The target was an integrase from Bacillota, and the sequence used may be only one domain of it.

Target sequence: MTLSELYQEWLNLKVLPSNKSEVTKSKYGMCKNVIIHLFGDRNISEIKSSENQRIMNKYGQKVSRKHLGRLNSNIKASINLAMADKVMIEDFTAYVELFSSKKDRKLKTNNFIRRKII

Starting binder, a minibinder of 71 residues: QSEENPEDEKKRAEEIEDFKEDMYEILYVLADKLSPEQVKKFYDEFQEAFEEEGGDKALEKIFDELFKAAQ

In silico complex, binder last:
């Protein structure tokens, strides 16, 4: 089972049937694309804690701490679903530390996009 | 005027702004793999989706296209 497949199952079971707004559900759905971008088709049994830390360090160079934290929480929730089903895996997010640049990512992102399209 | 109470309207607006922030950050992440025309296209599509009622349903398709374009 890939991480993205596990995440889709978590969405189907815990997010889509909830009383969350449609905007919030779409935001959780977007996170699946992020997971595929960062982890590809990696199997949840093959992802090492050090690999996850490296991926999150690199991603944190471009995104806010808030975005990074939500991504991590969504991945962890998906892993917890698998472990509750007694899938024999370790939670590769258990000891992750989240690092983002001290710069205001929102301002940097807005300036870049404006410059790119002008 | 909204038919929802003011508290629900405020919460929805905050959710929309929060989603916009994440979308722009993702566009920033993927921009190295996109042409200026593609960046403008996706930026405009995001803006339009957030300005239209029910536009959030279109966002999943826009994101799928974005990530395919950035492969």

Every structure and every effect on binding described here was computed, and none was measured in an experiment.

The first variant carried a single mutation, Y24M, in helix 1 of the binder. In the starting design, which served as the first template (the best design so far, against which each variant was compared), Y24 packed against the target's I113. The change was predicted to leave affinity essentially where it was, and the template was kept. M24 still covered I113 and also reached N110, while the binder's D18 lost its salt bridges with K27 and R70. Methionine is also large and largely apolar, which probably let it stand in for tyrosine against I113.

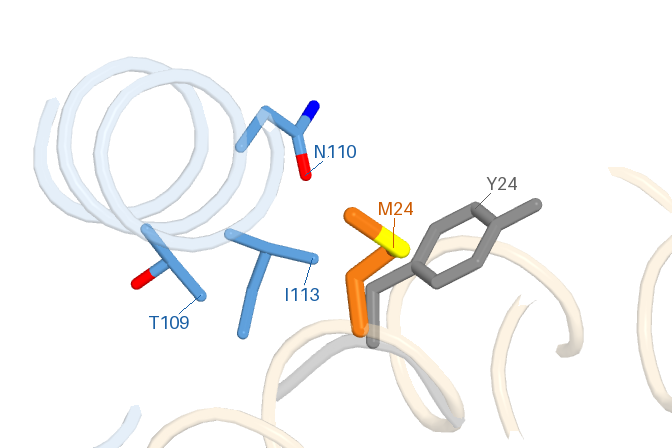
Close-up of Y24M, with the old side chain in gray, the new one in orange and the target's T109, N110 and I113 in blue. The close-ups each come from a single predicted structure, whose polar contacts are dashed; only those that persist from model to model count as bonds in the text.

The next variant placed F67T in helix 3 of the binder. F67 had packed against N33, V34 and H37 on a target helix. The variant was expected to be a far weaker binder, so F67 stayed in the template. The modelled complex was too uncertain for any new contacts to be read from it. The likely reason is size and polarity: threonine is small and partly polar, and cannot replace the broad apolar face that phenylalanine offered to V34 and its neighbors.

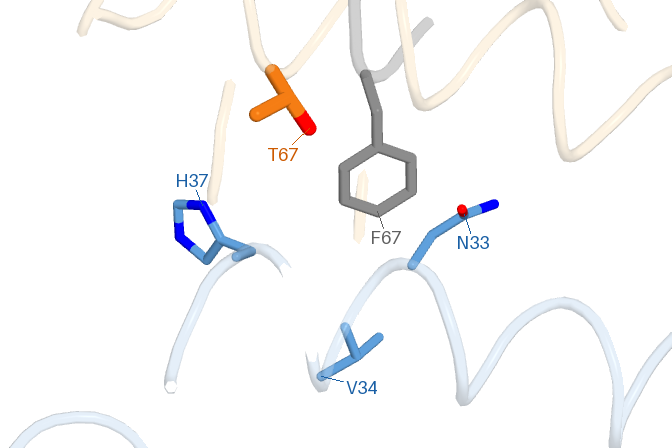
Close-up of F67T with the target's N33, V34 and H37.

Two mutations were then combined, D18Y in helix 1 and D64S in helix 3. D18 had formed salt bridges with K27, K66 and R70 of the target, and D64 a hydrogen bond with N33. Together they were predicted to weaken binding greatly, and neither was carried forward. Again the model settled on no reliable arrangement of the two chains. A bulky tyrosine may have fitted poorly where a small acid had sat among three basic residues, but the pair does not show which mutation did the harm.

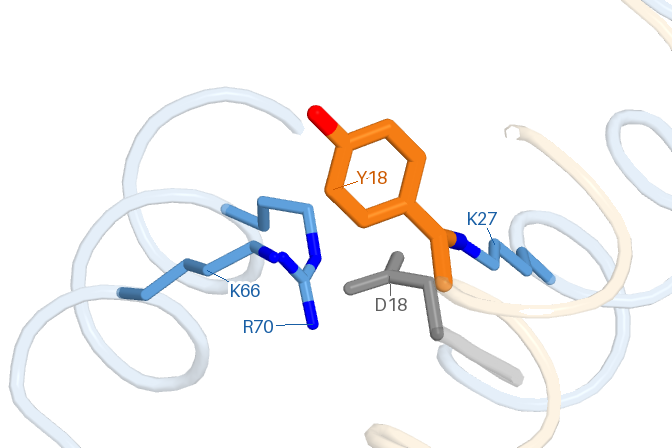
Close-up of D18Y with the target's K27, K66 and R70.

Another double variant joined F19W and A31W, both in helix 1. F19 had packed on V23, S26, K27 and M30, and A31 on F112. Predicted affinity decreased plainly, and the template was unchanged. W19 kept all four of the old contacts. W31 touched F112, I113 and K116, and its backbone hydrogen-bonded to K116, whereas the binder's I16 lost V23. More contact did not mean better predicted binding here. Two larger side chains may have crowded the interface, though neither can be singled out.

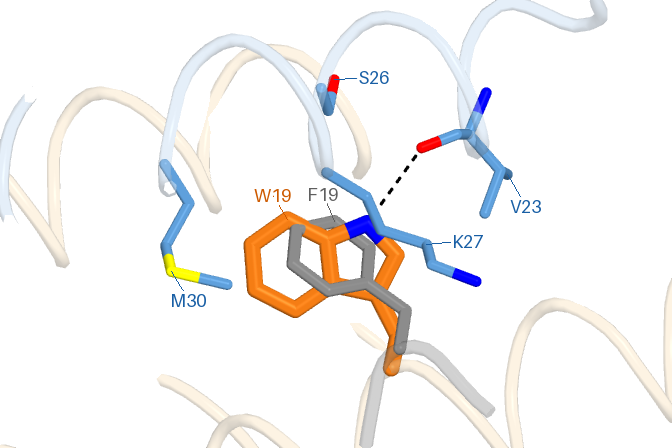
Close-up of F19W with the target's V23, S26, K27 and M30.

Position 19 was then changed alone, by F19Y. The template's F19 lay against V23, S26, K27 and M30. This variant was expected to be a plainly stronger binder, and Y19 entered the template. The tyrosine side chain hydrogen-bonded both to the side chain of S26 and to its backbone, and still packed on S26, K27 and M30, though no longer on V23. The binder's E60 also came to rest on S26. Tyrosine probably suited this spot because it kept an aromatic ring for M30 and added a hydroxyl group beside a polar serine.

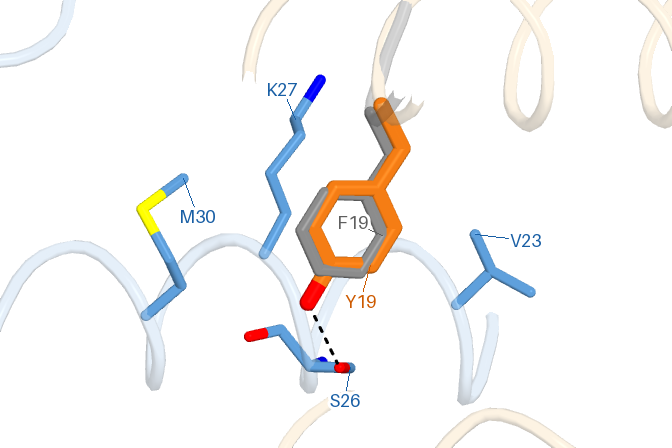
Close-up of F19Y with the target's V23, S26, K27 and M30.

Y43E in helix 2 was paired with D56T in helix 3. Y43 had packed on I113 and I117. D56 had packed on E22, a residue of the same negative charge, while its backbone hydrogen-bonded to S26. The pair was computed to be neither favorable nor unfavorable to any real degree, and the template stood. E43 only grazed I113, and T56 packed on V23 and S26. Elsewhere, Y28 lost K62 and T109, V39 lost K116, and I26 gained V34. Relief from the like charges at E22 may have offset the lost apolar contact at position 43, but the two effects were not separated.

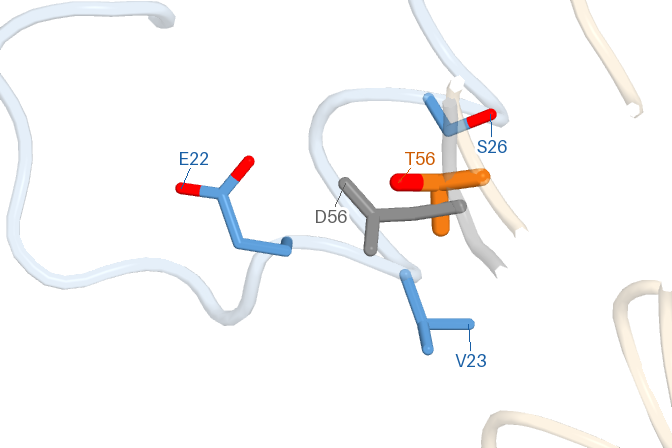
Close-up of D56T with the target's E22, V23 and S26.

In helix 1, the mutation L27F replaced a leucine that had packed on I113. The variant was predicted to weaken binding greatly, and L27 was retained. F27 held no lasting contact with the target. E25 gained H67, but Y19 lost its hydrogen bond to the backbone of S26. Phenylalanine is bulkier than leucine, and probably did not fit the space beside I113.

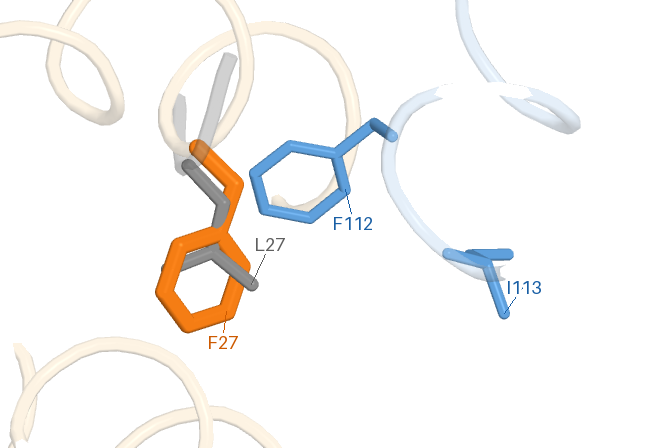
Close-up of L27F with the target's F112 and I113.

F67T returned, this time with D56H, both in helix 3. F67 packed on N33, V34 and H37 as before, and D56 sat against E22 with its backbone hydrogen-bonded to S26. The double variant was computed to be strongly unfavorable, and neither mutation was kept. H56 packed on E22 and S26 and kept the backbone hydrogen bond. T67 formed a hydrogen bond with N33, but its packing was gone. Y19 also lost its bond to the S26 backbone, and A31 lost F112. F67T alone had been just as damaging in prediction, so the missing apolar surface at position 67 is the likeliest cause.

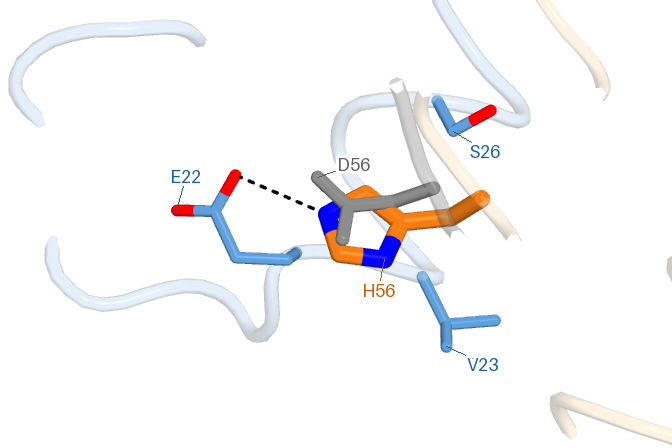
Close-up of D56H, from the variant that also carried F67T, with the target's E22, V23 and S26.

D56H was next combined with F63Q, also in helix 3, where F63 had packed on M30. D56 had the same contacts with E22 and S26 as before. Predicted affinity hardly moved, and the template was left alone. H56 packed on E22 and V23 without the backbone hydrogen bond, and Q63 still lay on M30. E21 gained a salt bridge with R70 and D18 packed on R70, while D18 lost its salt bridge with K66 and Y28 lost T109. E15 exchanged its hydrogen bond to S21 for packing on T24. These gains and losses may roughly have cancelled.

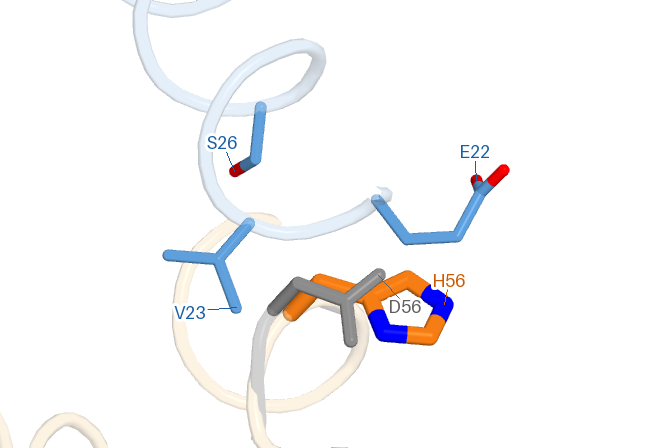
Close-up of D56H, from the variant that also carried F63Q, with the target's E22, V23 and S26.

Y24F revisited helix 1, where Y24 packed on I113. The variant was expected to be a plainly weaker binder, and Y24 remained. F24 only brushed T109, N110 and I113, although Y28 gained a hydrogen bond to R105. Loss of the hydroxyl group is not a sufficient explanation, since methionine lacks one too and had been neutral in an earlier template. The contacts show a looser fit, but not why it arose.

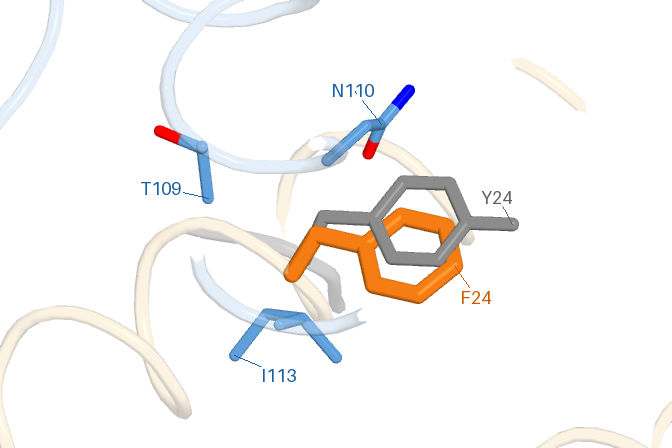
Close-up of Y24F with the target's T109, N110 and I113.

V39E and K40Q, neighbors in helix 2, were tested together. V39 had packed on K116, and K40 had only skimmed I117. This pair was predicted to weaken binding severely, and both mutations were dropped. Neither new side chain kept a stable contact. Y28 lost K62 and T109 and A31 lost F112, while I26 gained V34. Although glutamate and K116 carry opposite charges, no salt bridge appeared. Loss of valine's apolar surface may have contributed, but the share of each mutation is unknown.

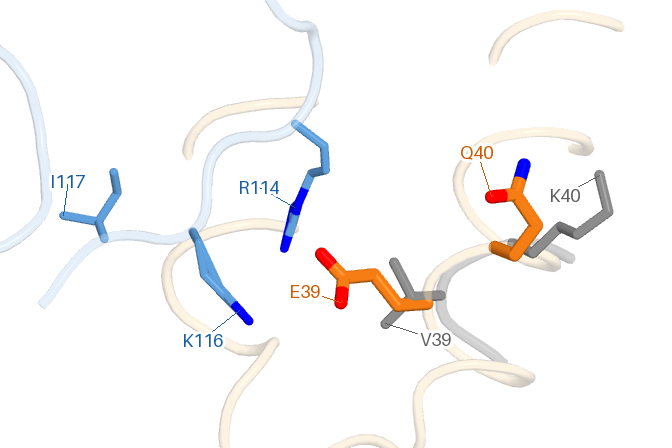
Close-up of V39E and K40Q with the target's R114, K116 and I117.

The mutation M23A changed a helix 1 residue that made no lasting contact with the target. Predicted affinity increased plainly, and A23 joined Y19 in the template. A23 did not touch the target either. I26 gained V34, while D22 lost M30 and E60 lost S26. These small shifts do not explain the improvement, and its cause may lie outside the direct contacts.

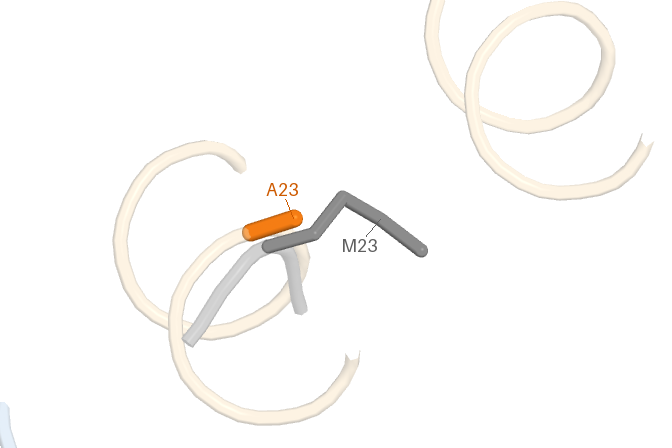
Close-up of M23A, where no target residue is close enough to be drawn.

D56N and F63E were then introduced together in helix 3. D56 packed on E22 and V23, with its backbone hydrogen-bonded to S26, and F63 packed on M30. The result was computed to be level with the template, which was retained. N56 kept E22 and V23 but not the backbone bond, and E63 still covered M30. E60 gained a hydrogen bond to S26, D18 packed on R70 and Y19 on V23. In exchange, the hydrogen bonds of E15 to S21, Y19 to the S26 side chain and D64 to N33 disappeared. As with the earlier pair at these positions, gains and losses may have balanced.

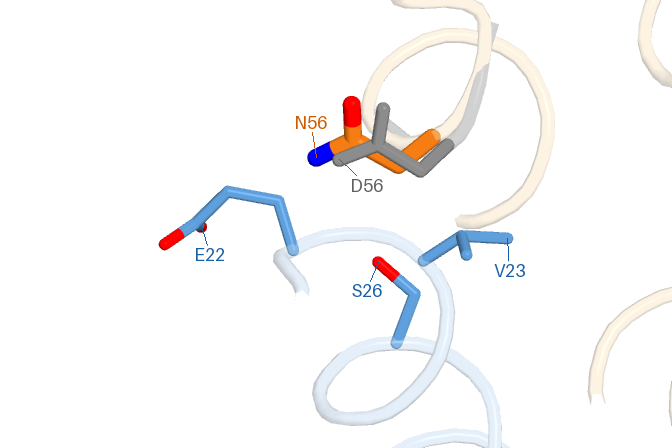
Close-up of D56N with the target's E22, V23 and S26.

F63L tested position 63 by itself, replacing the phenylalanine that packed on M30. The variant was predicted to weaken binding plainly, and F63 was kept. L63 still packed on M30, and D22 gained contact with the same residue. The contacts therefore do not account for the drop. Nor does the missing aromatic ring settle it, because glutamine and glutamate had been tolerated here alongside changes at D56.

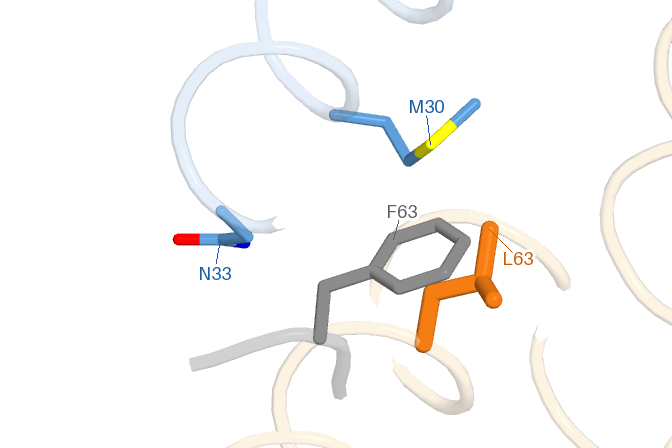
Close-up of F63L with the target's M30 and N33.

L30P in helix 1 was joined by K40S in helix 2. L30 had packed on H37, and K40 on I117. Together they were expected to make a far weaker binder, and the template was not altered. No dependable model of the complex emerged, so new contacts could not be assigned. Proline commonly disrupts helices, which makes L30P the likelier source of the damage, though K40S was not tested apart from it.

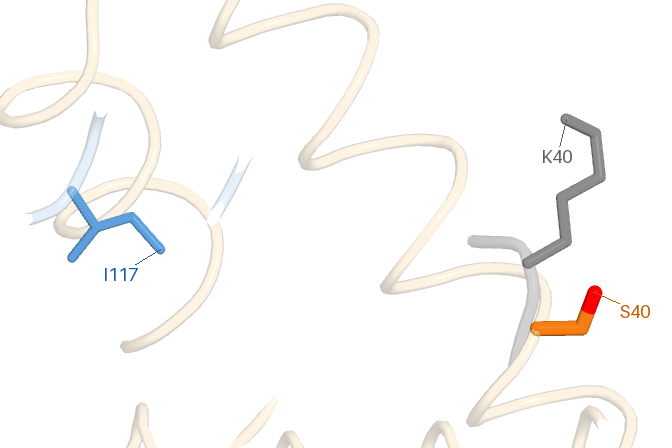
Close-up of K40S with the target's I117.

Y19R altered the tyrosine that hydrogen-bonded to the side chain and backbone of S26 and packed on S26, K27 and M30. Predicted affinity decreased sharply, and Y19 stayed. R19 packed on V23 and M30 but lost S26 and K27. E17 gained a salt bridge with K106 and D18 packed on R70, while E15 lost its hydrogen bond to S21 and I26 lost M30. A positive side chain near K27 probably met repulsion, and the bonds to S26 were not replaced.

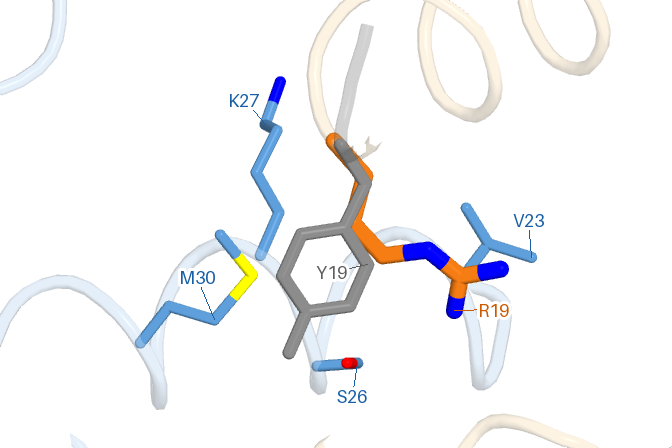
Close-up of Y19R with the target's V23, S26, K27 and M30.

E25K reversed a charge in helix 1. E25 had packed on V63 and S64, and its side chain had hydrogen-bonded to both the side chain and the backbone of S64, in a target loop. The mutation was computed to be strongly unfavorable and was not adopted. The predicted complex was not well enough defined to show what K25 did. Placing a positive charge near the target's K62 is a plausible cause.

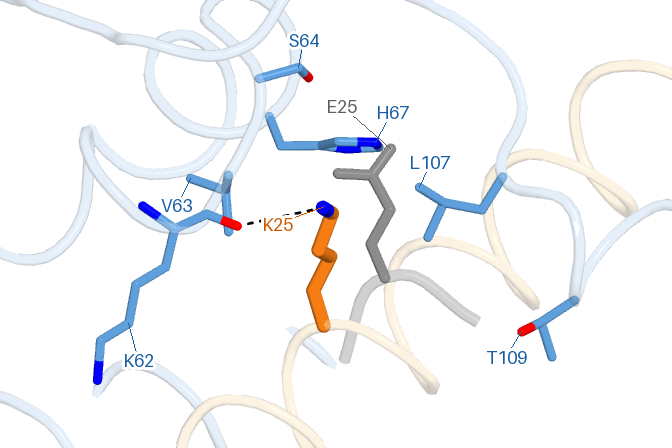
Close-up of E25K with the target's K62, V63, S64, H67, L107 and T109.

E25L replaced the same glutamate, with the same contacts to V63 and S64, by an apolar residue. This variant too was expected to bind far more weakly, and E25 was retained. Once more the model gave no trustworthy placement. Leucine's side chain cannot form hydrogen bonds, so the links to S64 could not have been maintained.

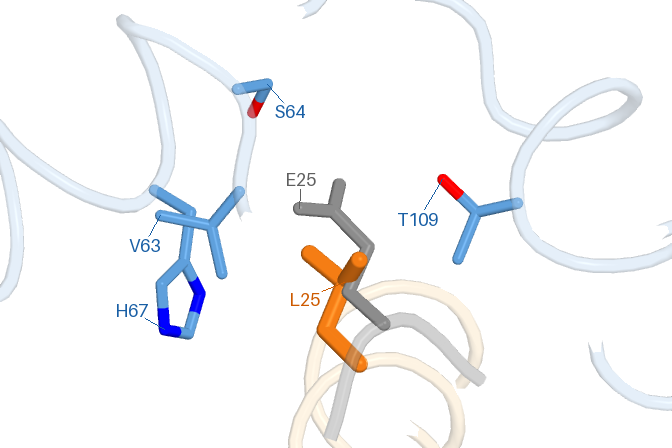
Close-up of E25L with the target's V63, S64, H67 and T109.

D18S in helix 1 was combined with D56I in helix 3. In this template D18 formed a salt bridge with K66, while D56 packed on E22 and V23, close to the like charge of E22, with its backbone hydrogen-bonded to S26. The pair was predicted to strengthen binding plainly, and both mutations entered the template. S18 hydrogen-bonded to K27, and I56 packed on E22 and V23. E15 gained V23, and E25 gained a hydrogen bond to H67 as D22 lost one. Isoleucine removed the repulsion from E22 and offered V23 an apolar partner, which may have helped, but the contribution of D18S cannot be separated.

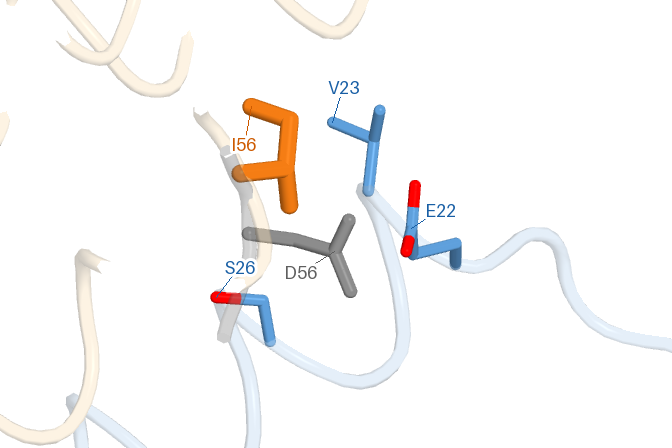
Close-up of D56I with the target's E22, V23 and S26.

The best design overall was this last template, which carried D18S, F19Y, M23A and D56I and was predicted to bind far more strongly than the starting design.

Final binder sequence: QSEENPEDEKKRAEEIESYKEDAYEILYVLADKLSPEQVKKFYDEFQEAFEEEGGIKALEKIFDELFKAAQ

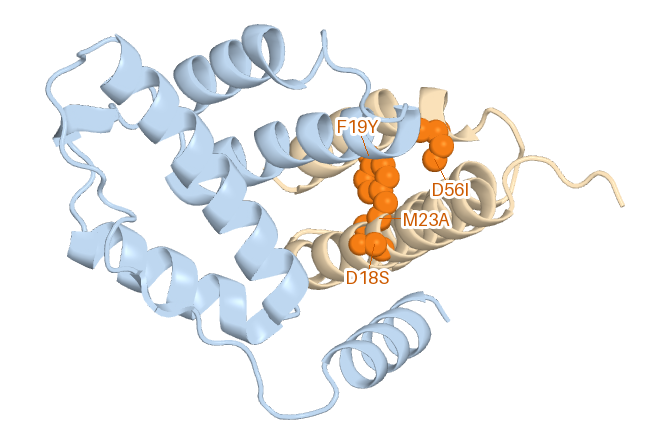
The whole final complex, with the target in pale blue, the binder in pale orange and the side chains that differ from the start as orange spheres.

Taken together, the predictions favored a binder that lays helix 1 along the target and supports it with helices 2 and 3. Position 19 called for tyrosine, an aromatic ring for M30 with a hydroxyl group for S26; arginine was strongly disfavored there. Position 25 called for glutamate to hold S64, since both lysine and leucine were predicted to be very costly. Position 27 favored leucine over the bulkier phenylalanine beside I113, and position 67 a large apolar side chain against V34 and H37, not threonine.

Other preferences were less certain. At position 24, tyrosine or methionine served better than phenylalanine. Phenylalanine at 63 was better than leucine, yet polar replacements passed without loss when D56 changed too. At 56, threonine, histidine and asparagine were neutral in pairs, and isoleucine appeared only in a favorable pair with D18S. That pair also suggests that serine can be accepted at 18, whereas tyrosine there was tested only in a damaging pair. Alanine was favored at 23 for reasons the contacts do not reveal. The predictions also advised against proline within helix 1 and against replacing V39 and K40 together with polar residues, though each of these warnings rests on a double variant.